# Reading a minibinder interface against a fructose transporter subunit

The target is PTS fructose transporter subunit IIA, from Bacillaceae: MMKKVIITGHGNYATGLKSSLDLLAGSNEDVIAIDFPAELNEQGLMKRMMDTVETFSDFEFLFICDILGGTPYKNAAVLANTNHRLEVVAGCNLGSILEGILQKDMMSLDELAEAMVNSSRKYTVKFERIIESAAFDGGITEEDGI

The starting design is a 74-residue minibinder: GKLQTPRGQAALLRFLKEQPFPSKIVVLRFLYDVRRNGGEITEAIVEAALARARKLSPRFARELERLIDEVRAQ

Predicted complex (target, then binder):
């Protein structure tokens, strides 16, 4: 079964991320943005999420939520808890989402969610100074002669 | 042509794994477009991929073009 992705989060989280995804990877009709702005309440958000899932009833869905435990996440979790066509992740970064949206139909929904968690951890990094870490990185030497 | 042969698929996956992240996304989008088109590689899909590749590097675009041509010839 083919998949769609719903990005949802506070303010312009979803539309902001979609604009970056479109710029970097090209437009993608399988990526749907549902913002949670100040003027929308939990019930209004739930209705938008449910309407989207019902509109595309032949698809599985991955919800990509901004914050673990926020309203977007809790709404998505409620929906997914009784519907195995739906899955939920939170806290993913742009790199993980770029990779995930392009690979989504190459694996199961559960495998995709797990892969995105793993890649988010992989793509979240702290800058390492080369001079201070040259010997620390273990693989960078002053030419071993080989 | 179609991306049907195991050899062609393996070559694209190997090339994908060797790419730095921005180039990896371009290859992934190409594979995504082909998959959405029932596995058929069309001129429109190729041109879109190469246009994206050129924004990153003319050298990368030429490498991708050669690989796509090889895959289509199989």
């Amino acid at each position: 079964m083919m998949k769609k992705v719903i990005i949802t989060g506070h303010g312009n989280y979803a539309t902001g991320l979609k604009s970056s995804l479109d710029l970097l990877a090209g437009s993608n009709e399988d990526v749907i943005a549902i913002d949670f702005p100040a003027e929308l309440n939990e019930q209004g958000l739930m209705k938008r999420m449910m309407d989207t899932v019902e509109t595309f009833s032949d698809f599985e869905f991955l919800f990509i939520c901004d914050i673990l435990g926020g309203t977007p996440y809790k709404n998505a979790a409620v929906l997914a808890n009784t519907n195995h066509r739906l899955e939920v992740v939170a806290g993913c970064n742009l790199g993980s989402i770029l990779e995930g949206i392009l690979q989504k139909d190459m694996m199961s929904l559960d495998e995709l969610a797990e892969a995105m968690v793993n890649s988010s951890r992989k793509y979240t990094v702290k800058f390492e100074r080369i001079i201070e870490s040259a010997a620390f990185d273990g693989g960078i030497t002053e030419e071993d002669g080989i | 042509g179609k991306l049907q042969t195991p050899r062609g698929q393996a070559a694209l996956l190997r090339f994908l794994k060797e790419q730095p992240f921005p180039s990896k996304i371009v290859v992934l989008r190409f594979l995504y477009d082909v998959r959405r088109n029932g596995g058929e590689i069309t001129e429109a899909i190729v041109e879109a991929a190469l246009a994206r590749a050129r924004k990153l590097s003319p050298r990368f675009a030429r490498e991708l073009e050669r690989l796509i041509d090889e895959v289509r010839a199989q």

The site combines helical target residues, including A25, L98, E99, L102 and Y123, with a loop running from G26 to D30. The binder meets it through its second helix, from F21 to R36. All structures and binding effects here are computed, not measured. Each round is compared with the parent sequence, meaning the best design so far.

## Round 1: K17E/R35F

If K17E/R35F is applied to the binder, binding is predicted to go up. Binder R35 lies against target D105 and M106 and hydrogen-bonds to the D105 backbone. F35 gives up that bond, keeps both neighbours and adds target M2. An aromatic ring plausibly suits the methionines, though E17, with no steady target contact, may also contribute. Both changes enter the parent sequence.

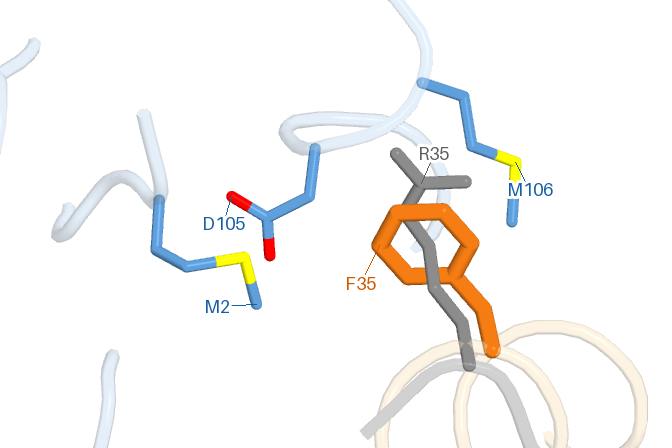
R35F beside target M2, D105 and M106, with the old side chain gray, the new one orange and target residues blue. Here and below, any dashes link polar atoms that lie close in one sampled model; the text follows the consensus of the predictions, so the two can differ.

## Round 2: R36M/R52E

For R36M/R52E, the model expects binding to fall sharply. Binder R36 forms salt bridges with target D30 and D105, while neutral methionine keeps only the contact with M2. In the third helix, E52 loses arginine's faint touch on target A25 and G26, and binder I25 and R29 lose contacts with that same stretch. A new salt bridge from binder E17 to target K122 evidently cannot compensate.

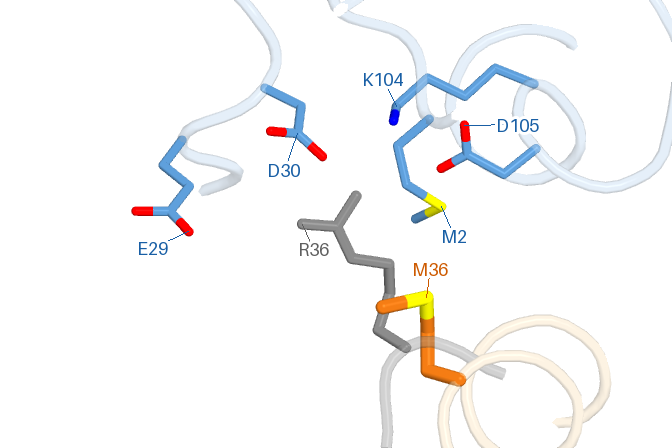
R36M with target M2, E29, D30, K104 and D105.

## Round 3: F21S/Y32G/R52Q

With F21S/Y32G/R52Q introduced, predicted affinity drops steeply. The model cannot place this binder reliably, so only the old contacts offer clues. Binder F21 covers target G95, L98, E99 and Y123, while Y32 rests on L102 and hydrogen-bonds to N28 and D30. Removing both rings probably strips away much buried surface, and glycine may also loosen the helix.

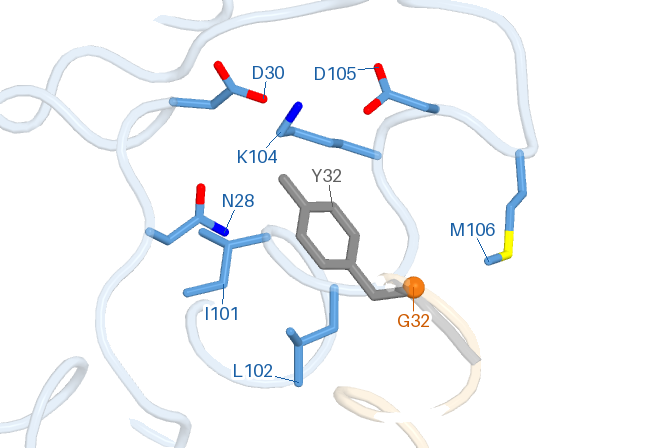
Y32G laid onto the parent's pose, near target N28, D30 and L102.

## Round 4: L13R/E18Q

Once L13R/E18Q is made, the binder is expected to grip the target more tightly than the parent sequence does. Both positions lie in the first helix and make no steady target contact before or after, so contacts do not explain the gain. Both changes are carried forward.

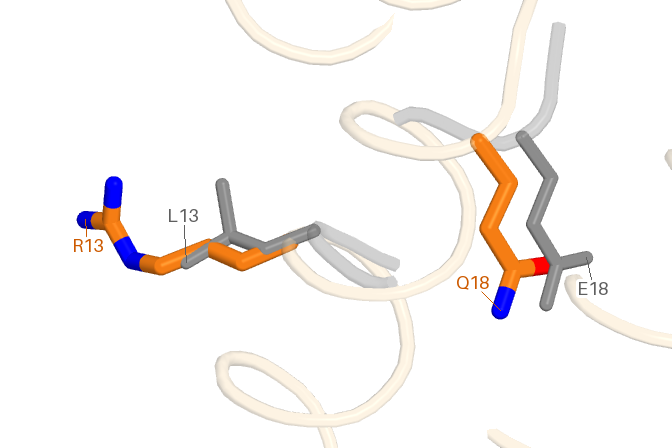
L13R and E18Q, with no target residue close enough to draw.

## Round 5: F21E/L28M

If F21E/L28M is applied, computed binding goes far down, and no dependable pose emerges. Glutamate replaces binder F21 at a largely nonpolar patch beside the target's acidic E99, probably a poor home for a negative charge. Methionine is a milder swap for binder L28, which lies against target E99, L102 and Q103, but its share cannot be separated.

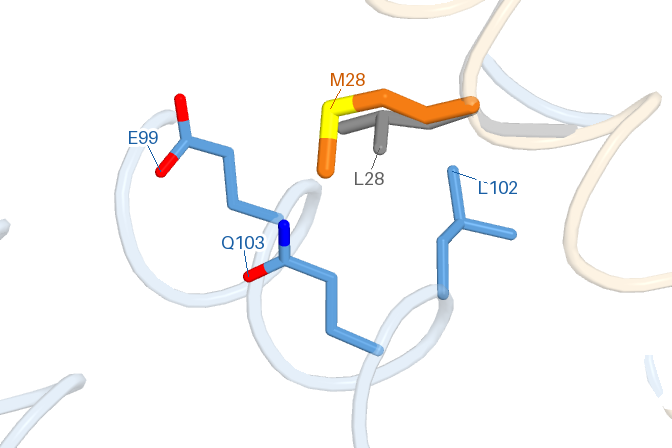
L28M with target E99, L102 and Q103.

## Round 6: F21Y/L31K/Y32F

For F21Y/L31K/Y32F, the model expects a large fall in binding, and the binder's placement is uncertain. Binder position 21 gains a hydroxyl, position 32 loses the one that can bond to target N28, and a charge replaces L31, which grazes target M106. Keeping both rings is not enough, though the responsible change is unclear.

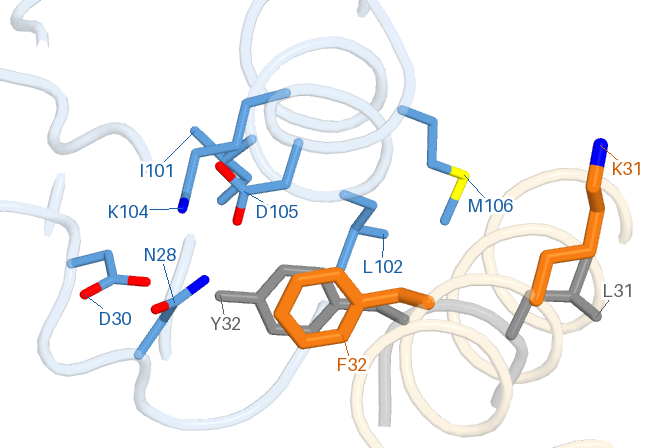
Y32F and L31K near target N28, L102 and M106.

## Round 7: L31F/R52Y

With L31F/R52Y introduced, predicted affinity falls a long way. Binder F31 only grazes target M106, as leucine does, and Y52 has no steady contact. Elsewhere, binder F21 loses target L98, I25 loses A25, and R29 loses its bond to G26. The last two losses also accompany R52E in round 2, hinting that R52 helps seat the binding helix.

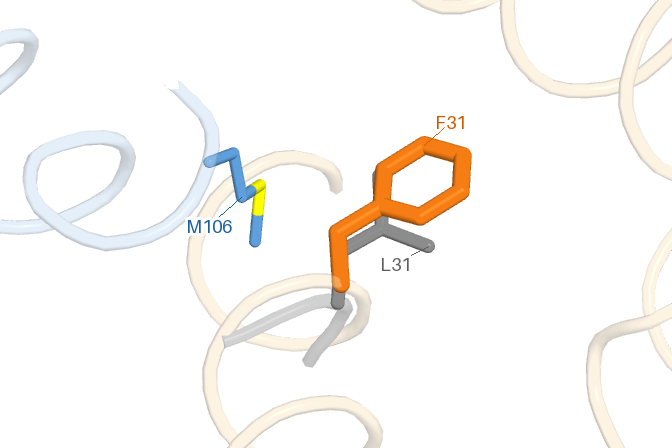
L31F beside target M106.

## Round 8: I25Y/F35P/R36H

Once I25Y/F35P/R36H is made, the binder is predicted to hold the target far more loosely than the parent sequence does. No trustworthy pose is found. Tyrosine may be too large for binder I25's spot against target A25 and L98. Proline at 35 probably distorts the helix, and mostly neutral histidine is a poor substitute for R36's salt bridges.

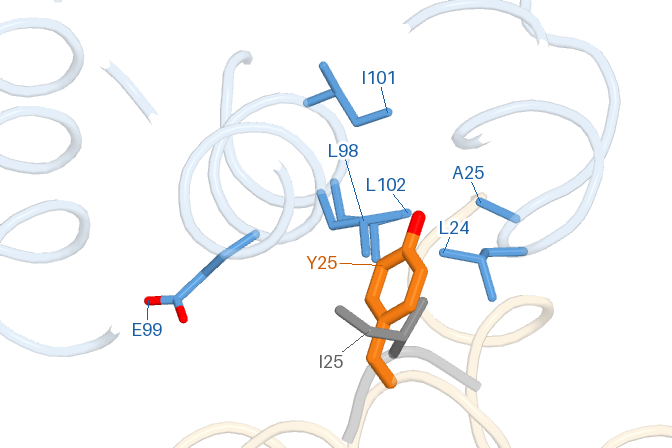
I25Y among target L24, A25, L98 and L102.

## Round 9: Y32F/R36S

If Y32F/R36S is applied, binding is expected to go down. Binder F32 still rests on target N28 and L102 but cannot hydrogen-bond to N28, and short S36 makes no steady contact. The decline is smaller than in round 2, which also removes R36's salt bridges, suggesting that R52E adds to the damage there.

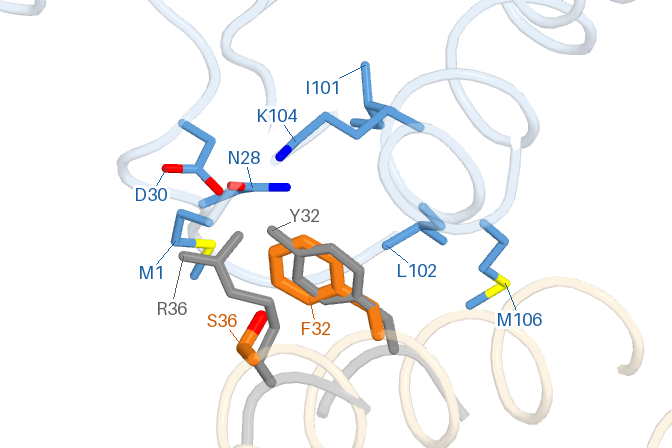
Y32F and R36S near target N28, D30, L102 and K104.

## Round 10: F21S/R29K

For F21S/R29K, the model expects binding to fall heavily. Binder S21 merely brushes target E99 and Y123. Binder R29 hydrogen-bonds to the backbone of target A25, G26 and S27, whereas lysine retains only the A25 bond, probably because it lacks arginine's broad spread of donors. Binder K24 and I25 gain contact with target E99, and R36 with E29, but I25, Y32 and F35 each lose contacts.

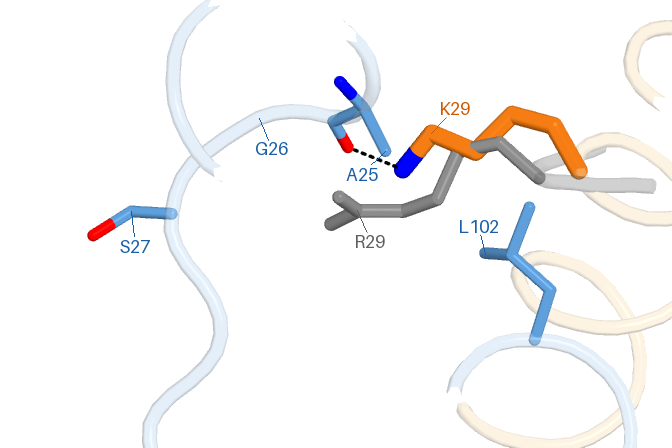
R29K with target A25, G26, S27 and L102.

## Round 11: I25P/R36N

With I25P/R36N introduced, computed affinity plunges, and the model settles on no reliable arrangement. Proline at binder position 25 lacks the backbone hydrogen a helix needs and may disturb the packing against target A25 and L98. Neutral asparagine cannot replace R36's salt bridges.

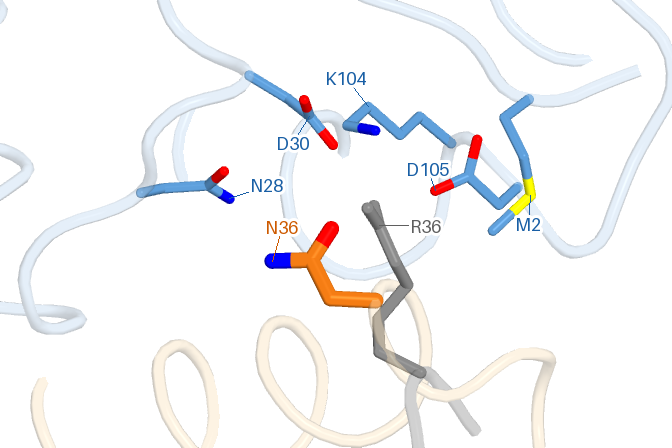
R36N laid onto the parent's pose, near target M2, D30 and D105.

## Round 12: P22L/A49S/L56R

Once P22L/A49S/L56R is made, the binder is predicted to grip more tightly than the parent sequence does. Binder L22 lightly touches target L24, where proline has no steady contact, and binder Y32 gains contact with target K104. S49 and R56, in the third helix, make no steady contact, like their predecessors. Leucine may help the binding helix settle, but no change is isolated. All three are kept.

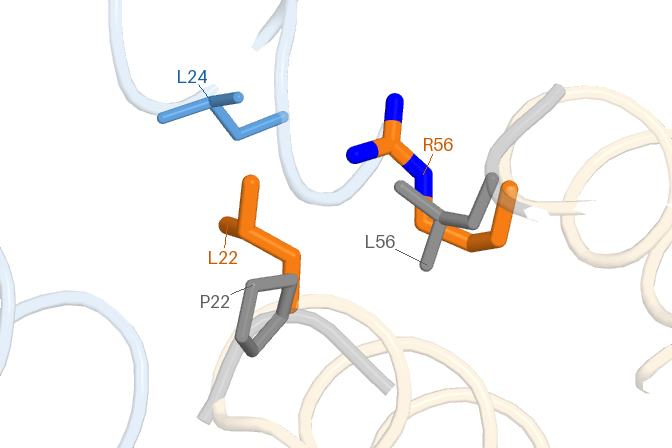
L56R and P22L, with target L24.

## Round 13: K24V/R29N/L31V

If K24V/R29N/L31V is applied, predicted binding goes down sharply. Valine loses binder K24's salt bridge to target E99 and its hydrogen bond to Y123. Binder N29 keeps the A25 backbone bond but misses G26 and S27, much as lysine does. Binder V31 sits more firmly on target M106, apparently too little to offset these losses, and R36 also loses target D105.

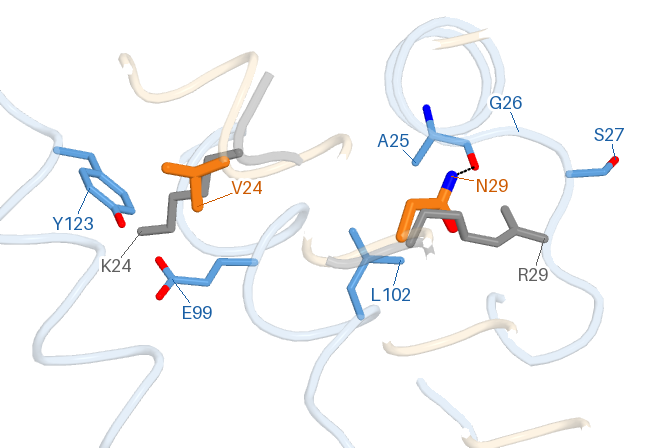
R29N and K24V with target A25, G26, S27, E99 and Y123.

## Round 14: L22D/K24H

For L22D/K24H, the model expects a steep fall in binding and offers no credible pose. Aspartate puts a charge where binder L22 touches the nonpolar target L24. Histidine, shorter than lysine and usually uncharged, probably cannot maintain the pairing with target E99.

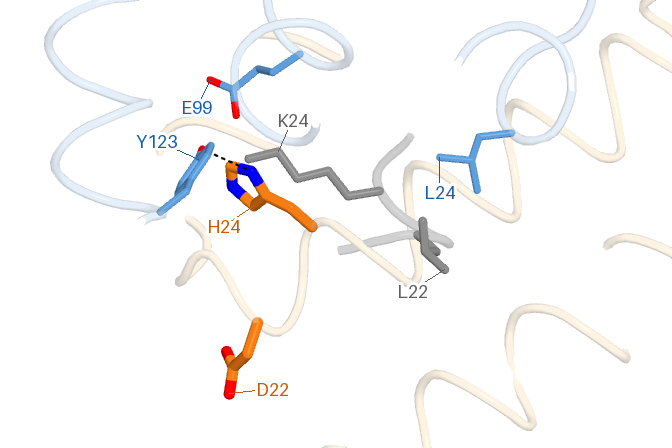
K24H and L22D near target L24, E99 and Y123.

## Round 15: K24R/Y32D/R36K

With K24R/Y32D/R36K introduced, predicted affinity falls. Binder R24 preserves the bonds to target E99 and Y123, so the cost more likely lies elsewhere. Binder D32 keeps target L102, loses N28 and K104, and brings a negative charge near D105. Binder K36 still pairs with target D30 but no longer with D105.

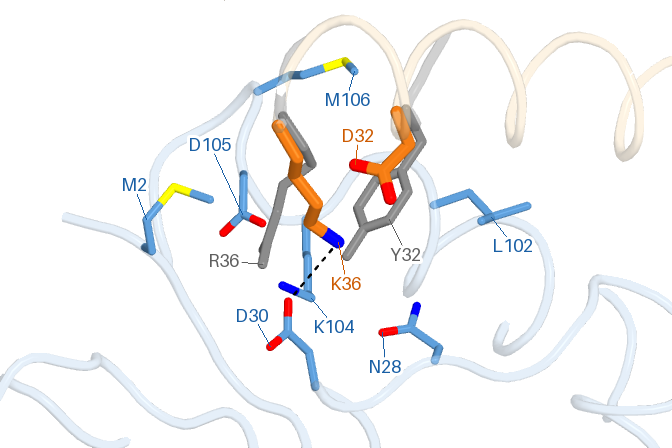
R36K and Y32D near target N28, D30, L102 and D105.

## Round 16: I25Y/Y32T

Once I25Y/Y32T is made, the modelled grip is far looser than that of the parent sequence. The pose is unresolved, as in round 8, which shares I25Y. Crowding near target A25 and L98 is a plausible cause, and threonine is probably too short to span N28, L102 and K104 as binder Y32 does.

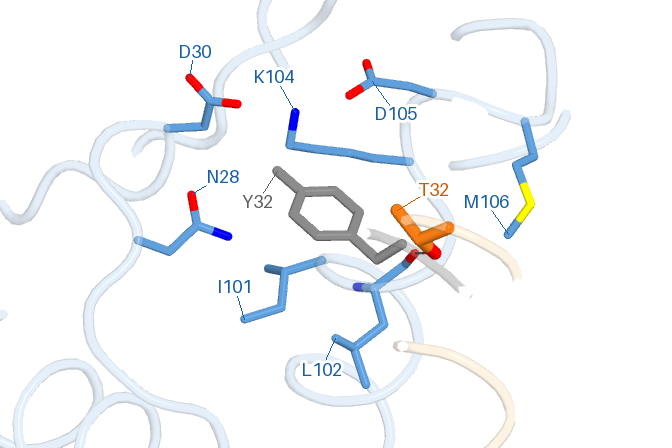
Y32T near target N28, L102 and K104.

## What this target wants

The best design comes from round 12 and carries L13R/K17E/E18Q/P22L/R35F/A49S/L56R: GKLQTPRGQAALRRFLEQQPFLSKIVVLRFLYDVFRNGGEITEAIVEASLARARKRSPRFARELERLIDEVRAQ

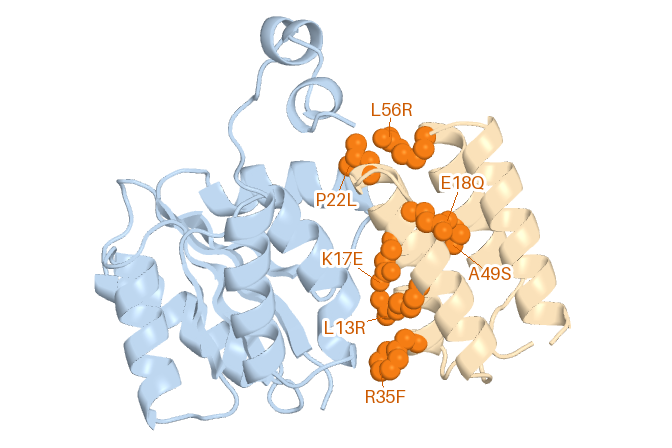
The final complex, with the target pale blue, the binder pale orange and side chains that differ from the start as orange spheres.

Its modelled interface is confident, and it is predicted to bind far better than the starting design. Every round combines changes, so preferences at single positions remain inferences.

The predictions favor a nonpolar stripe along the binder's second helix: phenylalanine at 21 against target G95, L98 and Y123, a compact hydrophobe like I25 against A25 and L98, and L28 against L102. Tyrosine at 32 supplies both packing and a bond to target N28, while F35 suits the surface at M106.

Around that stripe, they favor long, positive side chains on the binder. Lysine or arginine at 24 reaches target E99 and Y123, arginine at 29 bonds to the backbone from A25 to S27, and arginine at 36 spans D30 and D105.

They also favor keeping binder L31 and R52, despite their faint contacts. The changes to avoid are new prolines in the binding helix, extra bulk at 25, small or acidic residues at 21 and 32, and loss of the positive charge at 24, 29 or 36.